The target was a DsrE family protein from Micrococcales.

Target sequence: MSEQNKIAVVIYEPASGDISRVYRGLKTAAEFVEAGDDVAIVFDGSGVEALAALTDTSNPLHALLTSLKDDVRGACAYCATGHKVKDQLVAGGWPLLDQAAGEASIRDLVNEGRQVLNY

Starting binder sequence: SSMDELIEEFTELAIKALKEKDTKALLRTLGEIFIELEKMSMKEAEEFVRRFDVVYRRYLRENGIDSGNAYFVLGVLEDKLALLRKERAAAQ

Predicted complex (target, then binder):
């Protein structure tokens, strides 16, 4: 059997921006998951808004997000507060990440031996 | 036909949203297409997406649209078909 890749997919793109980048990031994550790789998905910066938008069941990307639920590590806590989506993300059951002085720690992803793919 | 009318209406809405860079309108249009696909038999849904692809790509060319958000629409519709196939197979 081939060795397992360890990757992180970090999504910065807001839902109001180039939504195709959010889609590409999640599709890439799904490709690695399907192959049996170790995947961590993090929503950072403005990307916390994308997670909030995709949590809406009427969003056409909702099913793709749901299929990856166990691979989503979480969203930046500081960013979620600043973008006013914290309550929505908590209600959706999404972990908020604060290891880097209240923010998600990208350094933790690198320290885990992951290649980091940014969207 | 009713299918042809829906395809034309959804295409026009999607093209308008793309021209206006209105992501909310684009996502709303996709959501409406999903509702219609869920009403169709699997055969009808496959045919709808196939014919939509042809019409939509023609409109993109005629309007000079070549953006990531334009092609995202087609990818999401194919993903929806795959989901419907899986769900309906599991229900049998």
């Amino acid at each position: 059997m081939s060795e397992q890749n360890k990757i992180a997919v970090v999504i910065y793109e807001p839902a109001s921006g180039d939504i195709s980048r959010v889609y590409r990031g999640l599709k890439t994550a799904a490709e690695f998951v399907e192959a049996g790789d170790d995947v961590a998905i993090v929503f950072d910066g403005s990307g916390v808004e994308a997670l909030a938008a995709l949590t809406d069941t009427s969003n056409p990307l909702h099913a793709l997000l749901t299929s990856l639920k166990d691979d989503v590590r979480g969203a930046c806590a500081y960013c979620a507060t600043g973008h006013k989506v914290k309550d929505q993300l908590v209600a959706g059951g999404w972990p908020l990440l604060d290891q880097a002085a209240g923010e998600a720690s990208i350094r933790d992803l690198v320290n885990e031996g992951r290649q980091v793919l940014n969207y | 036909s009713s299918m042809d009318e829906l395809i034309e209406e959804f295409t026009e809405l999607a093209i308008k949203a793309l021209k206006e860079k209105d992501t909310k309108a684009l996502l709303r249009t996709l959501g409406e297409i999903f509702i219609e696909l869920e009403k169709m038999s699997m055969k009808e849904a496959e045919e709808f997406v196939r014919r939509f692809d042809v019409v939509y790509r023609r409109y993109l060319r005629e309007n000079g649209i070549d953006s990531g958000n334009a092609y995202f629409v087609l990818g999401v519709l194919e993903d929806k078909l795959a989901l419907l196939r899986k769900e309906r197979a599991a229900a049998q």

All structures and effects described here were computed rather than measured, and real binding may differ.

The first step made p.Asn69Ile/p.Asp79Glu in binder helix 4. Asn69 had hydrogen bonded to the backbone of target Ile19 and Ser20, while Asp79 had packed against and hydrogen bonded to target Tyr23 and formed a salt bridge with target Lys27. The pair was predicted to be severely damaging. No reliable complex emerged. Isoleucine cannot make side-chain hydrogen bonds and glutamate reaches farther than aspartate, so either could have been responsible.

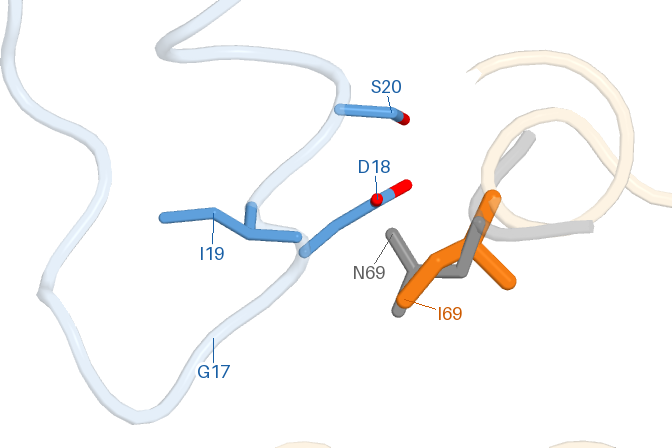
Binder p.Asn69Ile, with the old side chain gray, the new one orange, and target Gly17, Asp18, Ile19 and Ser20 blue. Only one of the repeated predictions is pictured each time, with dashes for its possible hydrogen bonds; a bond that most other predictions lack is treated as absent in the text.

In helix 2, p.Gly31Gln replaced a glycine that only grazed target Ser58. This mutation was predicted to be advantageous, and the design became the parent, the best so far and the basis for further steps. Gln31 packed against Ser58, probably filling space beside the target loop that glycine had left empty.

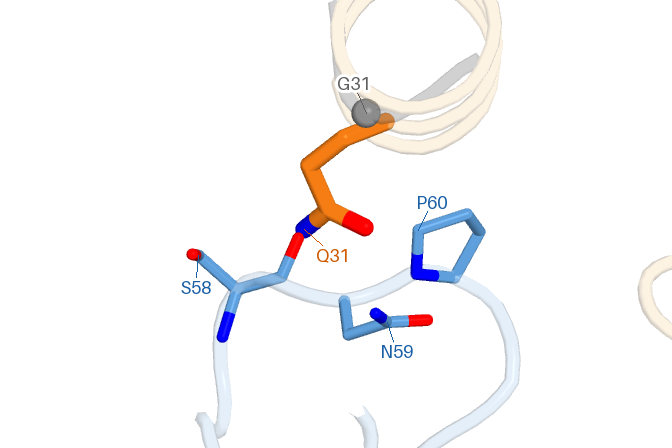
Binder p.Gly31Gln beside target Ser58, Asn59 and Pro60.

Next, p.Val76Trp enlarged a helix 4 residue that rested against target Tyr23. The prediction was of a highly damaging change. The binder could no longer be placed with confidence, suggesting that the bulky indole did not fit where valine had.

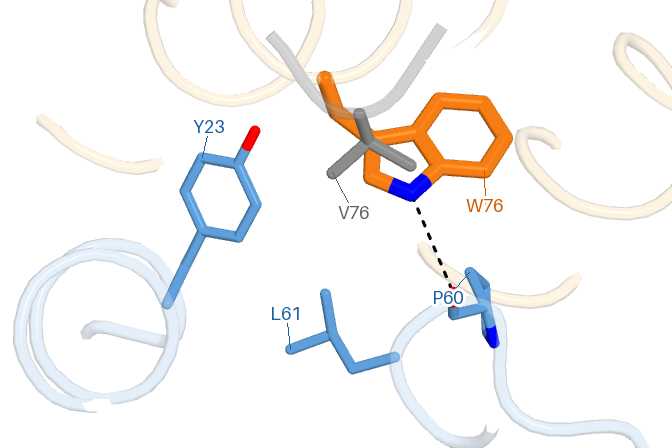
Binder p.Val76Trp with target Tyr23, Pro60 and Leu61.

The mutation p.Glu38Asp shortened an acidic helix 2 residue with no consistent target contact. It was predicted to be tolerated, performing about like the parent, which was retained. Asp38 also made no consistent contact, which probably explained the indifference, although binder Asp79 showed added packing against target Tyr23.

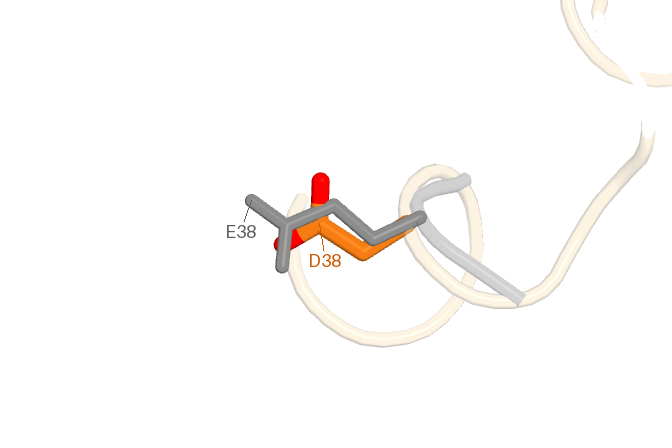
Binder p.Glu38Asp, with no target residue near enough to draw.

With p.Phe72Met, helix 4 gave up a ring that lay against target Ile19, Ser20, Tyr23 and Leu61. The exchange was predicted to be strongly advantageous and joined Gln31 in the parent. Met72 kept the first three contacts but no longer reached Leu61. The contacts alone did not explain the gain; perhaps a flexible hydrophobic chain settled into this site more easily than a rigid ring.

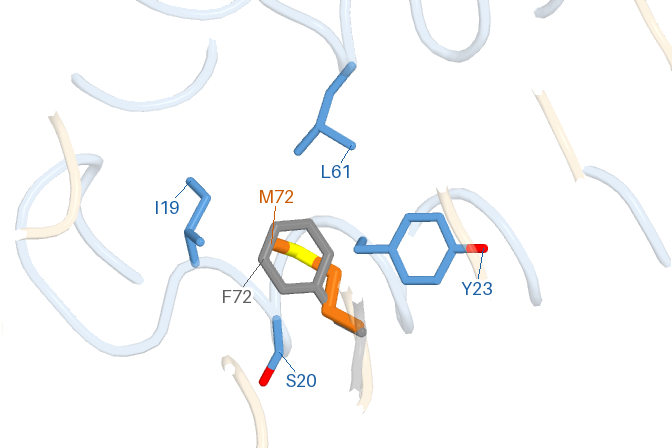
Binder p.Phe72Met among target Ile19, Ser20, Tyr23 and Leu61.

The following step, p.Asn69Phe, replaced an amide that now touched target Asp18 as well as bonding to the backbone of Ile19 and Ser20. It was predicted to be very damaging. Phe69 lay against all three residues without hydrogen bonding, and binder Thr23 lost its bond to the backbone of target Gly17. Nonpolar contact seemed a poor substitute for satisfying these backbone groups.

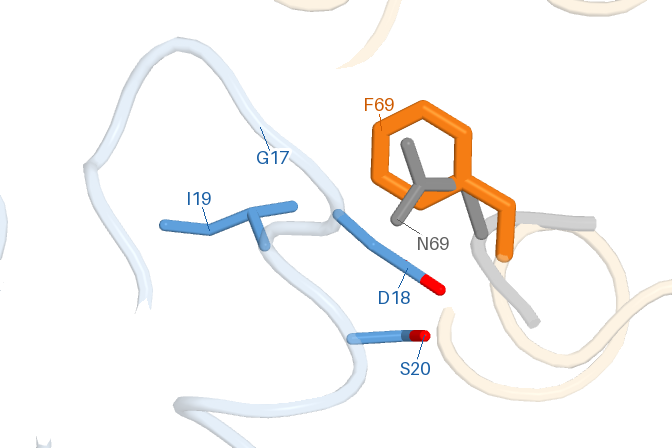
Binder p.Asn69Phe beside target Gly17 through Ser20.

In helix 2, p.Leu30Val/p.Gln31Gly shortened a leucine that touched target Pro60 and removed the glutamine side chain lying against target Ser58. Together they were predicted to be damaging. Val30 still met Pro60, whereas Gly31 merely brushed that proline and the Ser58 packing was gone. This agreed with the earlier benefit of glutamine, though valine may have contributed.

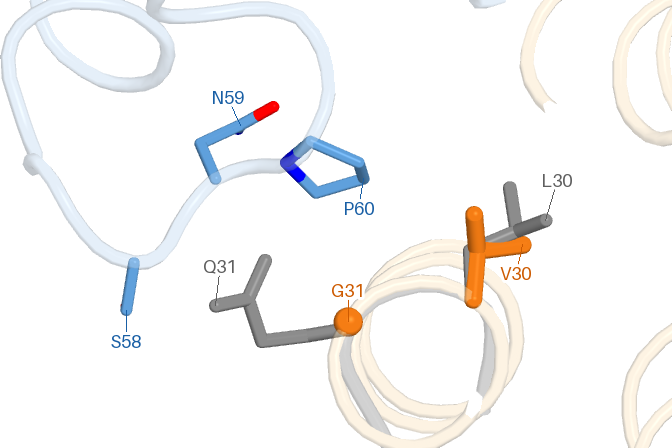
Binder p.Leu30Val/p.Gln31Gly near target Ser58, Asn59 and Pro60.

Then p.Asn69Asp/p.Leu83Phe altered the backbone-binding asparagine and a helix 4 leucine that scarcely reached target Ala63. The predicted effect was damaging. Asp69 kept only the bond to target Ser20 and brought a negative charge close to target Asp18. Phe83 found no lasting contact, and binder Thr23 lost its bond to target Gly17. Charge repulsion was a plausible cause, but neither mutation was tested alone.

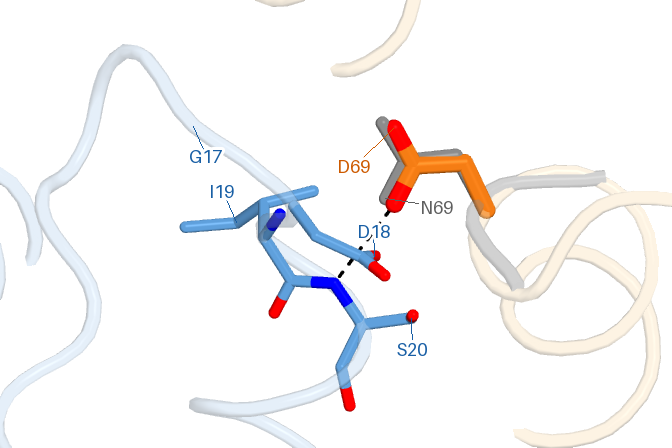
Binder p.Asn69Asp with target Gly17 through Ser20.

The pair p.Asn69Lys/p.Met72Ile changed that same asparagine and the methionine nestled against target Ile19, Ser20 and Tyr23. This step was predicted to be severely damaging. Lys69 only packed against Ile19, Ile72 touched just Ser20 and Tyr23, and the bond from binder Thr23 to target Gly17 disappeared again. Lost hydrogen bonds and reduced packing may both have mattered.

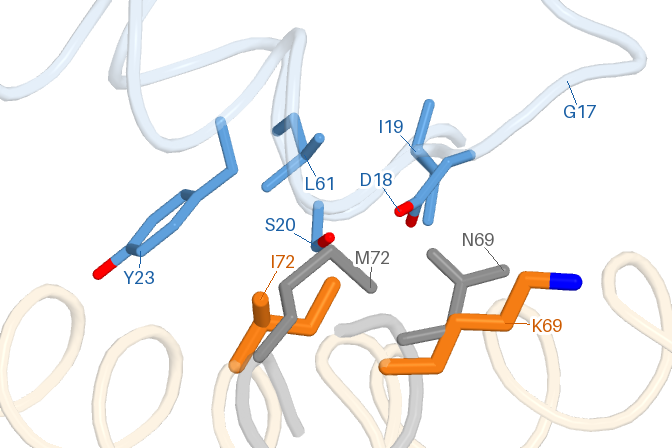
Binder p.Asn69Lys/p.Met72Ile with target Gly17 through Ser20, Tyr23 and Leu61.

The mutation p.Val76Trp returned, replacing the valine against target Tyr23 in a parent that now carried Met72. It was again predicted to be highly damaging. No dependable binding arrangement was found, so a slimmer neighbour at binder position 72 apparently did not make room for tryptophan.

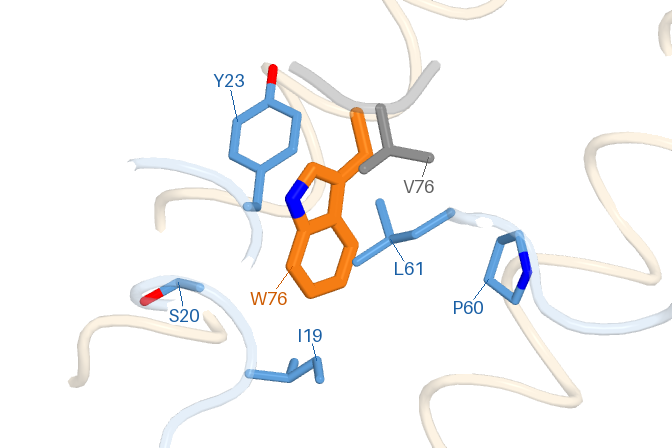
Binder p.Val76Trp with target Ile19, Ser20, Tyr23, Pro60 and Leu61.

In p.Met72Asn/p.Asp79Ile, the methionine contacting target Ile19, Ser20 and Tyr23 became polar, and the aspartate engaging target Tyr23 and Lys27 became hydrophobic. A strongly damaging effect was predicted. The complex was too uncertain to read contacts from. Asparagine probably suited the largely nonpolar site poorly, and isoleucine could supply neither the hydrogen bond nor the salt bridge.

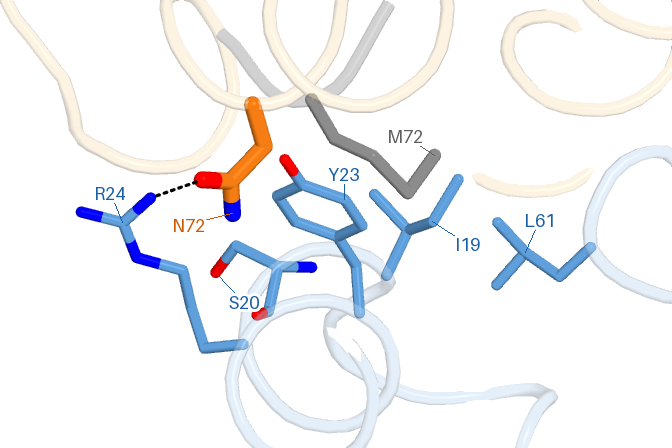
Binder p.Met72Asn among target Ile19, Ser20, Tyr23, Arg24 and Leu61.

Back in helix 2, p.Phe34Tyr added a hydroxyl to a ring resting on target Pro60. The addition was predicted to be damaging. Tyr34 kept the packing and gained a hydrogen bond to the proline's backbone, so the contacts did not account for the result. Possibly the bond did not repay the cost of taking the hydroxyl out of water.

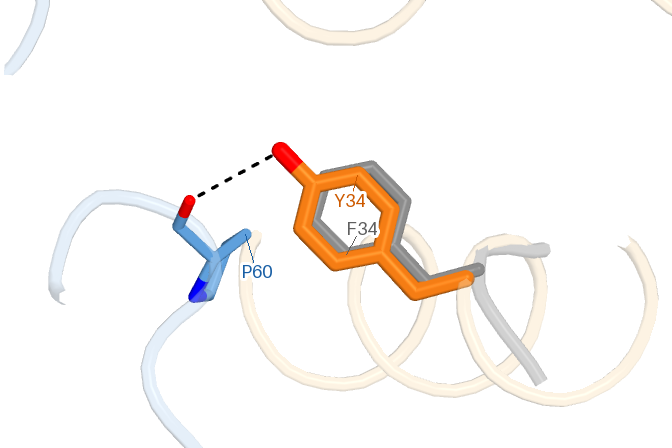
Binder p.Phe34Tyr beside target Pro60.

At p.Gly68Lys, a helix 4 glycine in faint contact with target Asp18 and Ser20 acquired a long, positive side chain. This was predicted to be damaging. Lys68 packed against Asp18 and formed a salt bridge with it, but also approached target Arg21, while binder Thr23 lost its bond to target Gly17. Repulsion and the lost bond may have outweighed the new charge pair.

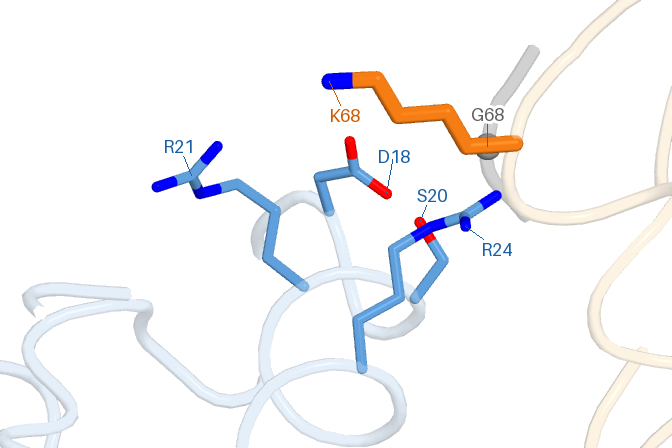
Binder p.Gly68Lys near target Asp18, Ser20, Arg21 and Arg24.

The single mutation p.Met72Leu put another hydrophobic residue where methionine touched target Ile19, Ser20 and Tyr23. The prediction marked it as damaging. Leu72 retained Ser20 and Tyr23 but missed Ile19, as isoleucine had. Methionine's advantage thus seemed to combine reach with flexibility.

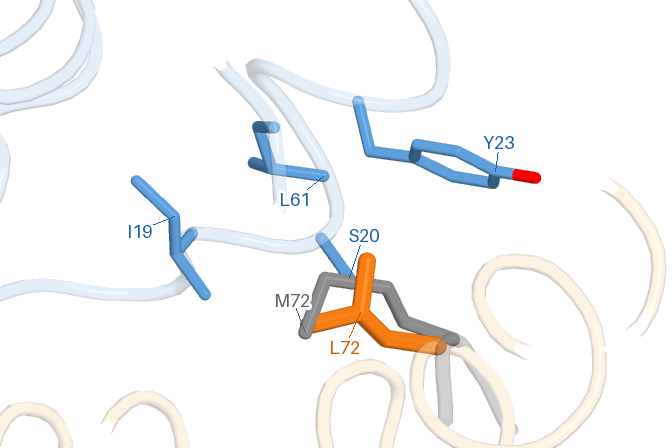
Binder p.Met72Leu among target Ile19, Ser20, Tyr23 and Leu61.

Another step, p.Asn69Lys/p.Met72Tyr, replaced both the asparagine bonded to the target backbone and the methionine spanning target Ile19, Ser20 and Tyr23. The combination was predicted to be very damaging. It yielded no trustworthy complex, which fitted the apparent preferences for an amide at binder position 69 and a pliable chain at 72, without separating them.

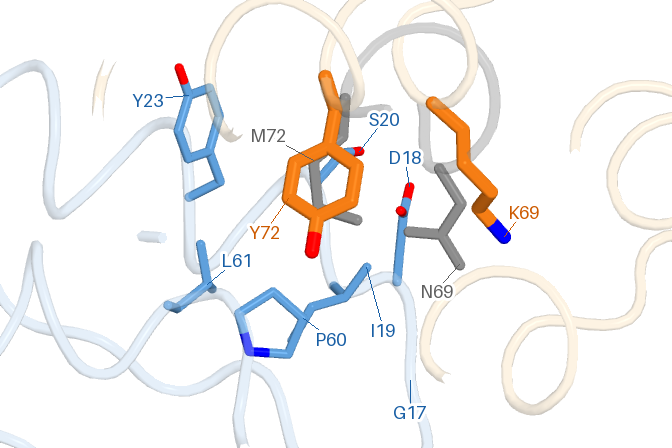
Binder p.Asn69Lys/p.Met72Tyr with target Gly17 through Ser20, Tyr23, Pro60 and Leu61.

The mutations p.Thr23Val/p.Gly75Asp involved both contacting helices. Thr23 in helix 2 had bonded to the backbone of target Gly17 and touched target Ile19, while the backbone of Gly75 in helix 4 had hydrogen bonded to target Tyr23. Predicted to be advantageous, the pair was carried into the parent. Val23 packed against target Ser16 and Ile19, and Asp75 lay against Tyr23 and formed a salt bridge with target Arg24. Binder Asn69 gained a bond to the Gly17 backbone, perhaps compensating for the lost hydroxyl. Either mutation, or both, could have supplied the benefit.

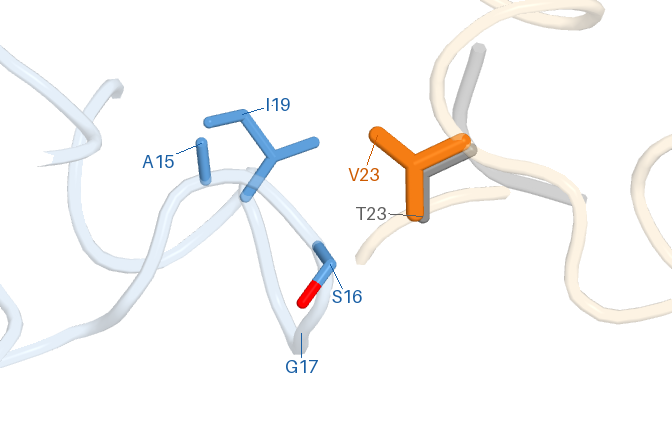
Binder p.Thr23Val beside target Ala15, Ser16, Gly17 and Ile19.

From this parent, p.Leu27Ile/p.Asn69Val changed a helix 2 leucine on target Pro60 and the asparagine that touched target Asp18 and bonded to the backbone of Gly17, Ile19 and Ser20. The step was predicted to be damaging. Ile27 still met Pro60, but Val69 only packed against Ile19, and binder Val23 lost target Ser16. Binder Gln31 gained hydrogen bonds to target Ser58 and packing against Pro60, apparently too little to offset the missing amide, although a cost from Ile27 could not be excluded.

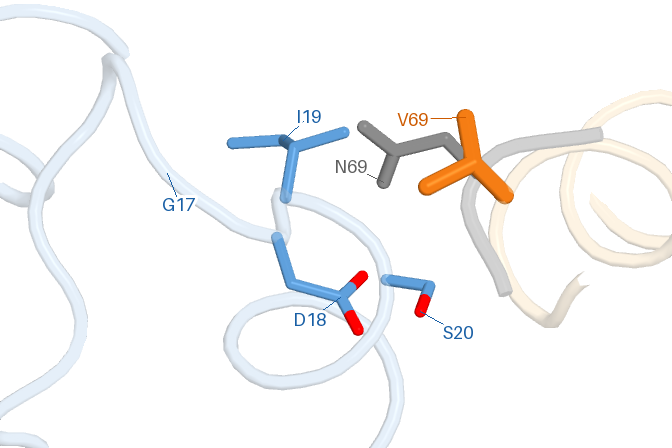
Binder p.Asn69Val with target Gly17 through Ser20.

The best design overall carried p.Thr23Val/p.Gly31Gln/p.Phe72Met/p.Gly75Asp. Together these mutations were predicted to be strongly advantageous over the start, and the interface was modelled with confidence.

Final binder sequence: SSMDELIEEFTELAIKALKEKDVKALLRTLQEIFIELEKMSMKEAEEFVRRFDVVYRRYLRENGIDSGNAYMVLDVLEDKLALLRKERAAAQ

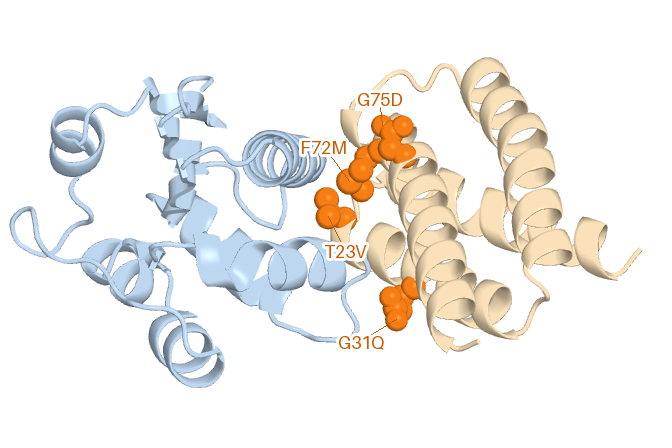
The whole final complex, with the target pale blue, the binder pale orange and the side chains that differ from the start as orange spheres.

The predictions favored a binder whose helix 4 offered Asn69 to the backbone of target Gly17, Ile19 and Ser20, and a long, flexible, hydrophobic Met72 to target Ile19, Ser20 and Tyr23. Around that tyrosine they favored a compact Val76, flanked by acidic Asp75 and Asp79 paired with target Arg24 and Lys27. On helix 2, nonpolar Leu27, Leu30 and Phe34 covered target Pro60, Gln31 reached target Ser58, and Val23 met target Ser16 and Ile19. Val23 and Asp75 were supported only as a pair, and Asp79 was never changed alone.

The predictions argued against tryptophan at binder position 76, tyrosine at 34, lysine at 68, and leucine or phenylalanine in place of Met72. They also disfavored every design lacking Asn69, although only phenylalanine was tried there in isolation. An extra hydrogen bond or salt bridge did not by itself ensure better predicted binding; the favored designs kept the target's backbone groups satisfied and matched side-chain shape to the available space.